The target is the CDC25-like phosphatase YCH1 from Saccharomyces cerevisiae.

Target sequence: MDSYSITNVKYLDPTELHRWMQEGHTTTLREPFQVVDVRGSDYMGGHIKDGWHYAYSRLKQDPEYLRELKHRLLEKQADGRGALNVIFHCMLSQQRGPSAAMLLLRSLDTAELSRCRLWVLRGGFSRWQSVYGDDESVTAGYLPDLWR

Starting minibinder: MTIEEFIEEVLKRNPGVSEDDEDILYGKGWLEKIDNQPGFTPEKRERYKQMVLERAEKELEERRR

Backbone model:
């Protein structure tokens, strides 16, 4: 299924992210995590709770915006235990999500790379809302009639 | 608002942007989805379309900096 190496970018199923959100950390290593939603004008109808919004269209054209995201992530990593698990997603996680993860990956030097684990949320927000949209503990701003 | 009206309004506020810009294309997709929701009242349909317009204009404006 996945075509990436274990040291670069992995895919994460919605059920596992939901588990991390319920427990407050990743399952095996008990590390912090951060969702980064990279939708652009399609950023509506709800979002994953506590996720940051960094549109891919701006990340790819504005080096300062990419640096802002990187520095914010590294600051969060430094305040926590172990590496920071960064989970990118867009609407479907087929293009913009993986591309945003690669943008960040290419911006990290060797020391910084060891501080982060990069993930893409499988199925994007479209799949997330179909399972967890009505769960206010993990989904914010949900507009169910836009989806049904 | 029609898809044509949506494109015209976005381009009016964001001169130099192509109507094939990804944020315009994503907005068009939402307008089509909203139009295809059979249970929406006309008032709800227009309210959601206005939200789509506002999001698209915001994303394009943020990219102009």
């Amino acid at each position: 299924m996945d075509s990436y190496s274990i040291t670069n970018v992995k895919y994460l199923d919605p059920t596992e992210l939901h588990r991390w959100m319920q427990e407050g950390h990743t399952t095996t290593l008990r590390e912090p995590f951060q969702v980064v939603d990279v939708r652009g004008s399609d950023y509506m109808g709800g979002h994953i709770k506590d996720g940051w919004h960094y549109a891919y269209s701006r990340l790819k054209q504005d080096p300062e915006y990419l640096r802002e995201l990187k520095h914010r992530l590294l600051e969060k990593q430094a305040d926590g235990r172990g590496a920071l698990n960064v989970i990118f997603h867009c609407m479907l996680s087929q293009q913009r999500g993986p591309s945003a993860a690669m943008l960040l990956l290419r911006s990290l030097d060797t020391a910084e790379l060891s501080r982060c684990r990069l993930w893409v949320l499988r199925g994007g927000f479209s799949r997330w809302q179909s399972v967890y949209g009505d769960d206010e503990s993990v989904t914010a701003g949900y507009l169910p009639d836009l989806w049904r | 608002m029609t898809i044509e009206e949506f494109i015209e309004e976005v381009l009016k506020r964001n001169p130099g942007v192509s109507e094939d810009d990804e944020d315009i294309l994503y907005g068009k997709g939402w307008l089509e989805k909203i139009d295809n929701q059979p249970g929406f009242t006309p008032e709800k349909r227009e309210r959601y379309k206005q939200m789509v317009l506002e999001r698209a204009e915001k994303e394009l404006e943020e990219r102009r900096r």

Every structure and outcome here is a computed prediction, with nothing measured in a laboratory.

## Positions 23, 26, 48 and 59

The first mutant carries Asp23Thr, Tyr26Asn, Tyr48Arg and Glu59Thr. In the starting binder, Asp23 hydrogen-bonds to target Ser41 and Ser57, Tyr26 to target Arg96, and Tyr48 to target Asp145, while Glu59 rests on target Gly40. Would these replacements make a poorer binder?

Yes, a far poorer one is predicted, with no reliable bound arrangement. Losing both aromatic rings may matter, but no single replacement can be blamed.

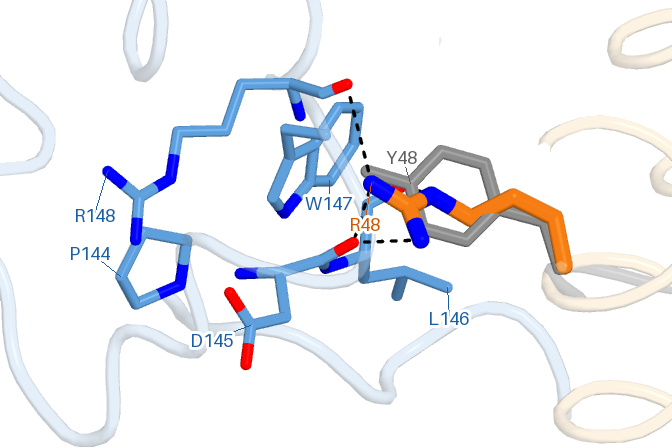
Tyr48Arg with the binders superimposed, showing the old side chain in gray, the new in orange, and target residues including Asp145 and Leu146 in blue. Throughout, dashed lines are the polar contacts of just the one model drawn; the text goes by what most predictions agree on, which may be fewer bonds.

## Positions 23, 33 and 37

Return to the start and take Asp23Glu, Lys33Met and Gln37Lys. Asp23 holds target Ser41 and Ser57, Lys33 bonds to target Leu146's backbone, and the loop residue Gln37 grazes the target's C-terminal end. Should this mutant bind worse?

No, it is predicted to bind better, and becomes the current lead. Glu23 keeps the serine bonds and reaches target Gly40. Met33 gives up its hydrogen bond, but Lys37 bonds to the backbone of target Leu146, Trp147 and Arg148. Its flexible, positive side chain plausibly suits the backbone oxygens there.

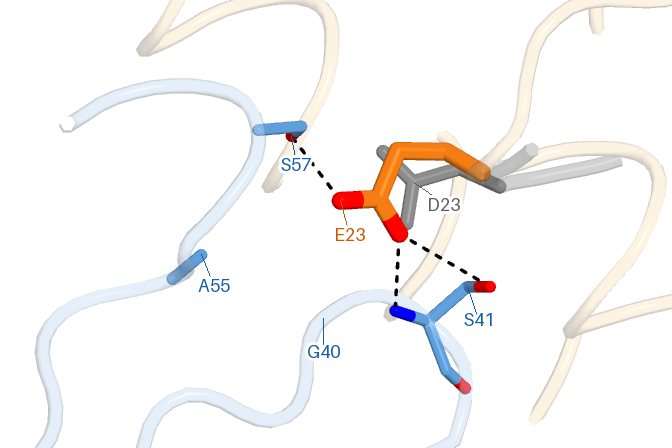
Asp23Glu beside target Gly40, Ser41 and Ser57.

## Positions 52, 62 and 65

Binder Val52 lies against target Met44, Glu62's backbone bonds to target Arg58, and Arg65 brushes target Asp62. Do Val52Leu, Glu62Asn and Arg65His improve or worsen binding?

Neither: the prediction looks neutral, and the current lead stays. Leu52 still meets the methionine and Asn62 keeps the backbone bond, so the new residues probably do much the same work.

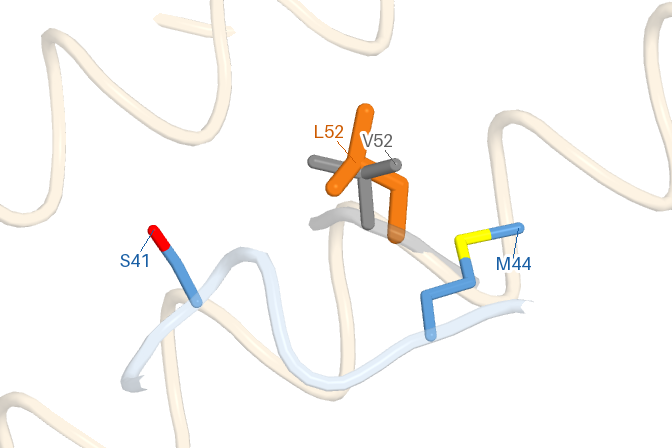
Val52Leu beside target Ser41 and Met44.

## Positions 23, 55 and 65

Binder Glu23 engages target Gly40, Ser41 and Ser57, Arg55 leans on target Ser41 and Tyr43, and Arg65 is peripheral. Will the target be bound less tightly after Glu23Asn, Arg55Gln and Arg65Gln?

Yes, slightly less tightly in the prediction, so the mutant is dropped. Gln55 preserves the packing, but Asn23 loses the glycine contact and a bond to target Ser41. Removing the charge at position 23 may contribute.

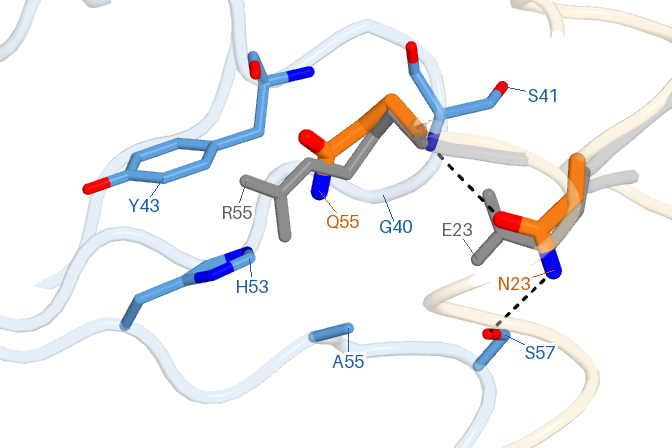
Glu23Asn and Arg55Gln beside target Ser41, Tyr43 and Ser57.

## Positions 26, 30, 52 and 62

Now consider Tyr26Asp, Trp30Met, Val52Ala and Glu62Asp. On the binder's second helix, Tyr26 touches target Asp42 and Arg96, and Trp30 spans target Asp42, Met44, Met91, Leu146 and Trp147. Val52 meets target Met44, and Glu62 target Arg58. Does stronger binding result?

Yes, slightly stronger binding is predicted, making this the current lead. Asp26 forms a salt bridge with target Arg96, despite sitting near the negative target Asp42. Met30 and Ala52 touch less, Asp62 keeps its backbone bond, and Met33 settles onto target Leu146 and Trp147. The charge pair and new packing may outweigh the lost contacts.

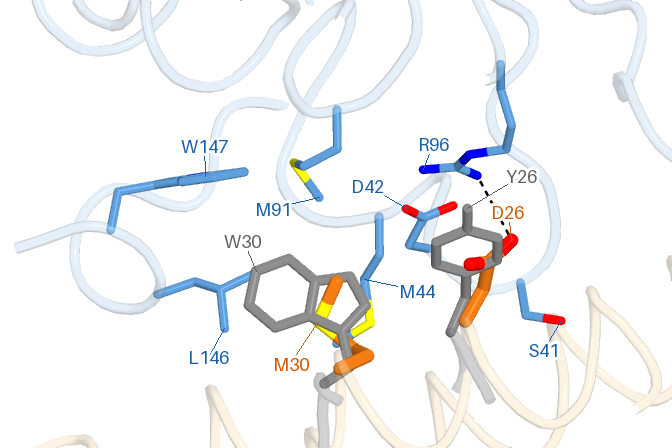
Trp30Met and Tyr26Asp beside target Asp42, Met44, Arg96 and Leu146.

## Positions 23, 55, 59 and 65

Next come Glu23Asp, Arg55Gln, Glu59Ala and Arg65Gln. Binder Glu23, Arg55 and Glu59 all touch target Gly40, Arg55 also bonds to target Tyr43's backbone, and Arg65 skims target Arg58. Is this mutant likely to gain or lose affinity?

Likely neither; predicted affinity holds, and the current lead remains. Asp23 loses the glycine contact, while Gln55 bonds to that glycine's backbone. Aspartate makes the same contacts as asparagine did, hinting that charge helps at position 23, though the surrounding binder also differs.

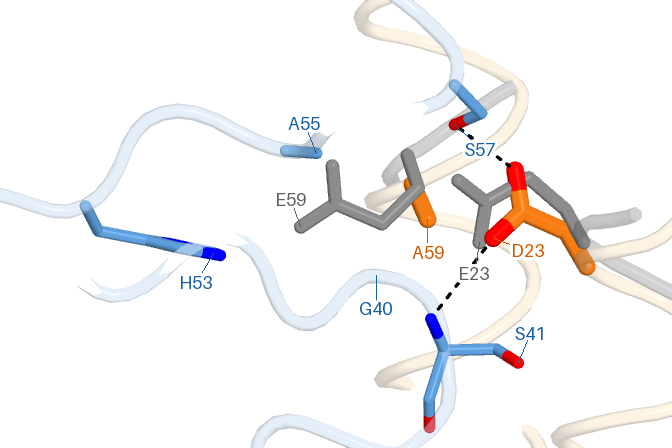
Glu23Asp and Glu59Ala beside target Gly40, Ser41 and Ser57.

## Positions 24, 26, 30 and 33

Suppose Ile24Val, Asp26Tyr, Met30Trp and Met33Lys are present. Ile24 has no lasting target contact, Asp26 pairs with target Arg96, Met30 covers target Asp42 and Met44, and Met33 covers target Leu146 and Trp147. Would the binder become poorer?

No, it is predicted to be about as good, and the current lead stays. Tyr26 hydrogen-bonds to the arginine, Trp30 takes over Met33's packing, and Lys33 bonds to the leucine's backbone. These appear to be comparable ways of covering one surface.

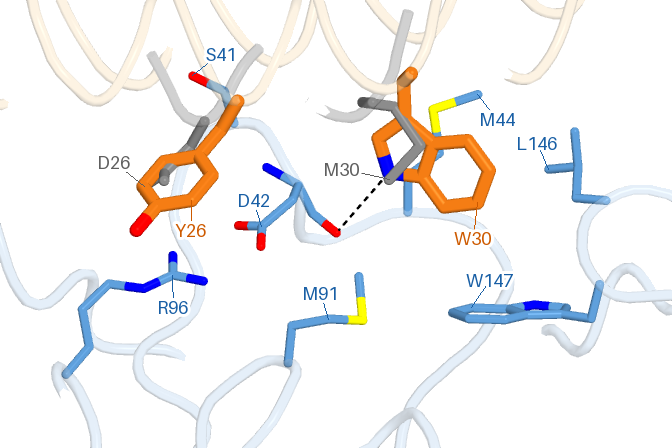
Met30Trp and Asp26Tyr beside target Asp42, Met44, Arg96 and Trp147.

## Positions 39 and 59

Binder Gly39 sits in a loop without steady target contact, and Glu59, on the third helix, rests on target Gly40. Should a mutant with Gly39Glu and Glu59Ala bind worse than the current lead?

No, it is predicted to bind slightly better, and both replacements carry forward. Glu39 finds no steady partner, Ala59 keeps the glycine contact, and binder Arg63 gains a backbone bond to target Gln61. A small side chain seems sufficient at 59, but the contacts do not clearly explain the gain.

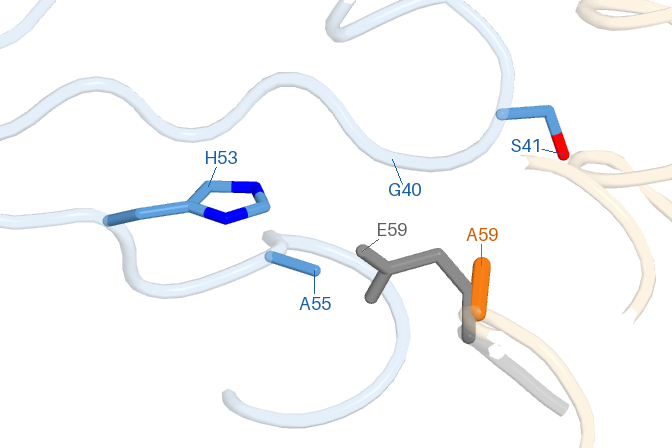
Glu59Ala beside target Gly40 and Ser41.

## Positions 26, 33, 37 and 52

Binder Asp26 pairs with target Arg96, Met33 and Lys37 hold the target's C-terminal end, and Ala52 grazes target Met44. Do Asp26Leu, Met33Gln, Lys37Asn and Ala52Val improve or worsen binding?

They slightly worsen predicted binding and are set aside. Leu26 touches the arginine without a salt bridge, Gln33 trades packing for a hydrogen bond, and Asn37 bonds to target Asp145's backbone instead of target Leu146 and Arg148. Val52's restored methionine contact apparently cannot compensate.

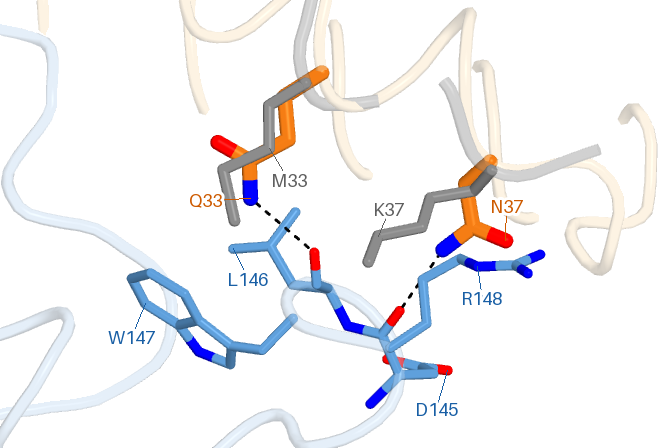
Lys37Asn and Met33Gln beside target Asp145 through Arg148.

## Positions 37, 40, 52 and 55

Binder Lys37 bonds to the backbone of target Leu146 and Arg148, Phe40 lies on target Asp145, Ala52 skims target Ser41 and Met44, and Arg55 bonds to target Tyr43's backbone. Will the target be bound less tightly after Lys37His, Phe40Trp, Ala52Tyr and Arg55Lys?

Yes, far less tightly by prediction, so the current lead stands. His37 shifts to target Asp145, Lys55 loses the tyrosine bond, and the larger Trp40 and Tyr52 press on target Leu146 and Ser41, respectively. Both lost bonds and crowding could contribute.

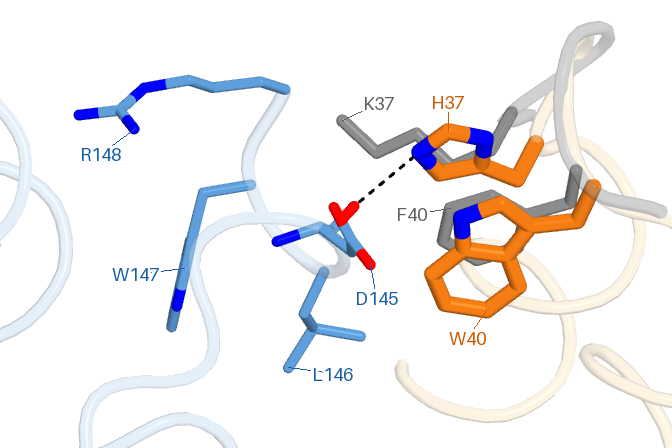
Lys37His and Phe40Trp beside target Asp145 through Arg148.

## Positions 22, 48 and 55

Binder Glu22 forms a salt bridge with target Lys60, and Arg55 holds target Tyr43. Tyr48 nestles among target Met44, Leu143 and Leu146 while bonding to target Asp145. Do Glu22Asp, Tyr48Trp and Arg55Tyr bring stronger binding?

No, predicted binding weakens greatly, and the mutant is discarded. It cannot be placed reliably on the target, so no contacts explain the loss. Tryptophan may fit poorly where tyrosine supplies both a ring and a hydroxyl.

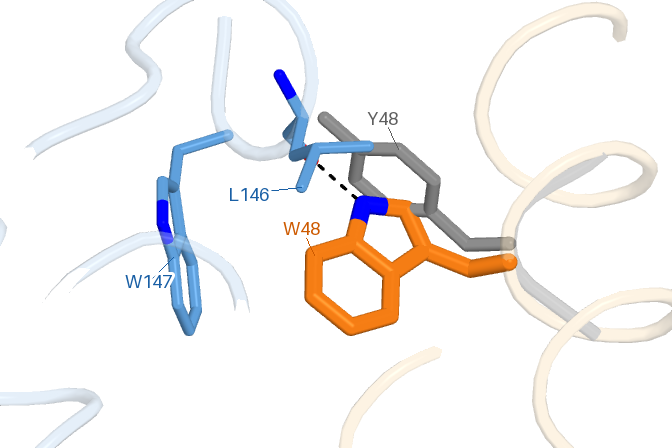
Tyr48Trp with the binders superimposed, beside target Leu146 and Trp147.

## Positions 33 and 55

Binder Met33 covers target Leu146 and Trp147, while Arg55 lies along target Ser41 and Tyr43. With Met33Lys and Arg55Gln, is affinity likely to rise or fall?

It is expected to hold, leaving the current lead in place. Lys33 keeps the packing, probably through its hydrocarbon stem. Gln55 also keeps its packing and moves its hydrogen bond from the backbone of target Tyr43 to that of target Gly40.

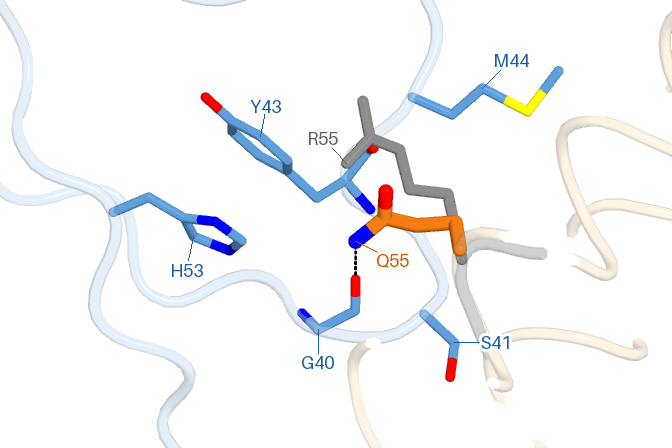
Arg55Gln beside target Gly40, Ser41 and Tyr43.

## Positions 26, 44 and 63

Suppose we have Asp26Glu, Lys44Asn and Arg63Ile. Asp26 and Lys44 form salt bridges with target Arg96 and Asp145, respectively, and Arg63 lies across target Ser57, Arg58 and Gln61. Would this be a poorer binder?

Yes, a much poorer one in the prediction, and it is dropped. Glu26 retains its bridge, but Asn44 scarcely reaches the aspartate. Ile63 keeps the packing but loses a backbone bond to target Gln61. The missing Lys44 bridge is a plausible cause, though it is not isolated.

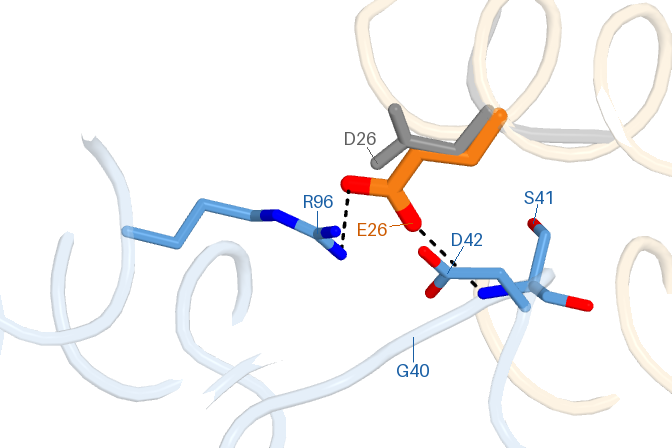
Asp26Glu beside target Ser41, Asp42 and Arg96.

## Positions 48, 51, 52 and 56

Along the binder's third helix, Tyr48 bonds to target Asp145, Met51 touches target Met44, and Ala52 and Ala56 brush target Ser41. Do Tyr48Phe, Met51Val, Ala52Phe and Ala56Leu improve or worsen binding?

They worsen predicted binding greatly, leaving no dependable complex, so the current lead stays. Phenylalanine lacks tyrosine's hydrogen-bonding hydroxyl, and bulk in place of the alanines may push the helix off the target.

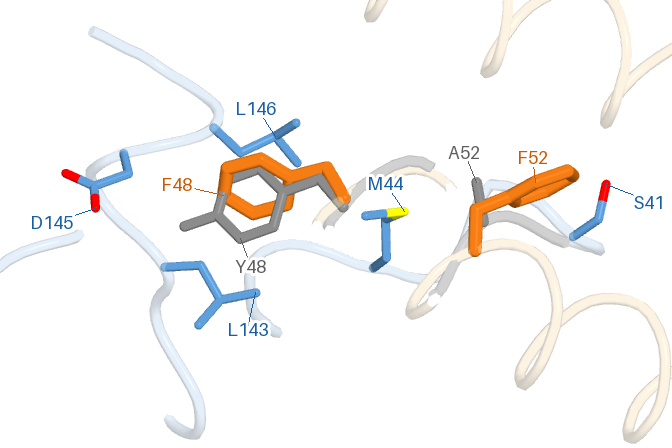
Tyr48Phe and Ala52Phe beside target Ser41, Met44 and Asp145.

## Positions 22, 23 and 30

Binder Glu22 pairs with target Lys60, Glu23 bonds to target Ser41 and Ser57, and Met30 covers target Asp42, Met44 and Leu146. Will the target be held less tightly after Glu22Gln, Glu23Asp and Met30Gln?

Yes, modelled binding is far weaker, and none is kept. Gln22 turns to target Arg96, Asp23 bonds less extensively to target Ser41, and Gln30 retains only target Met44. Since Asp23 appears in an earlier neutral mutant, the lost salt bridge and reduced nonpolar packing are likelier causes.

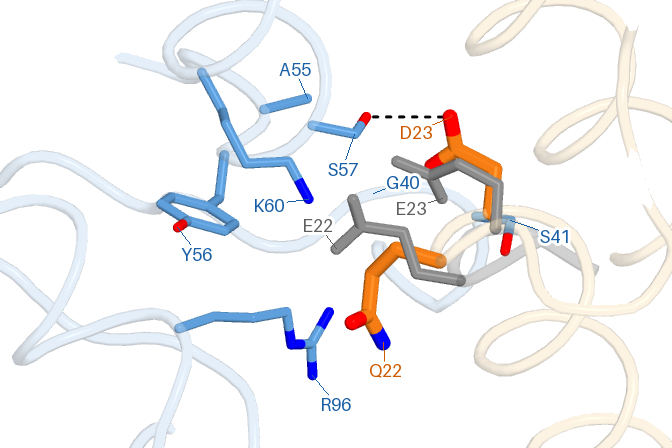
Glu23Asp and Glu22Gln beside target Ser41, Ser57, Lys60 and Arg96.

## Positions 30 and 56

Binder Met30 reaches target Asp42, Met44 and Leu146, whereas Ala56 only grazes target Ser41. Do Met30Thr and Ala56Ser bring stronger binding?

No, predicted binding falls sharply, and the current lead remains. Ser56 still grazes the serine, but Thr30 hardly reaches the target, and binder Glu22 swaps target Lys60 for target Arg96. Threonine is probably too short and polar for this patch.

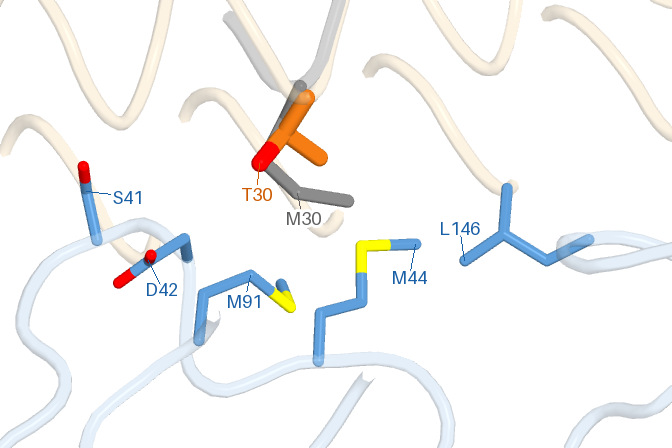
Met30Thr beside target Asp42, Met44 and Leu146.

## What YCH1 asks of a binder

The best design overall carries Asp23Glu, Tyr26Asp, Trp30Met, Lys33Met, Gln37Lys, Gly39Glu, Val52Ala, Glu59Ala and Glu62Asp. It has a confidently modelled interface and is predicted to bind far better than the start.

Final sequence: MTIEEFIEEVLKRNPGVSEDDEEILDGKGMLEMIDNKPEFTPEKRERYKQMALERAEKALEDRRR

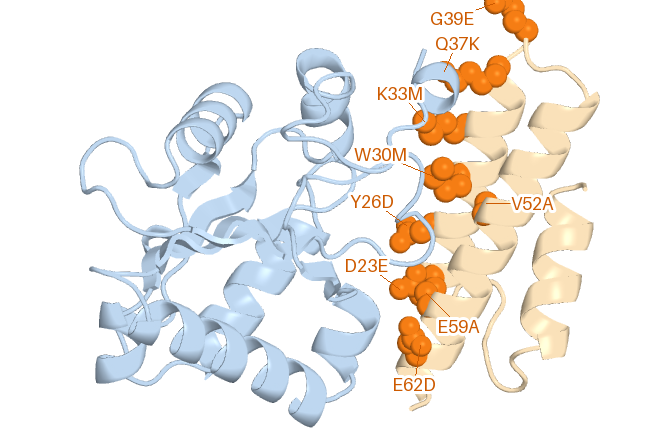
The final complex, with the target pale blue, the binder pale orange, and side chains that differ from the start as orange spheres.

The predictions favor nonpolar cover for target Met44 and Leu146, supplied by methionine or tryptophan at binder position 30 and tyrosine at 48. Every mutant replacing Tyr48 loses a reliable bound arrangement, although it, like every other position, is never changed alone.

Around that core, they favor binder Glu22 opposite target Lys60, an acidic residue at 23 for target Ser41 and Ser57, Lys44 opposite target Asp145, and Lys37 for the target's C-terminal backbone. Binder Arg63 also seems worth keeping. There is more freedom at binder position 26 (aspartate or tyrosine, both bonding to target Arg96), 33 (methionine or lysine) and 55 (arginine or glutamine), and alanine suffices at 59.

The predictions disfavor binders with short or polar side chains at 30, aromatic bulk at 52, or neutral replacements that remove the salt bridges at 22 and 44.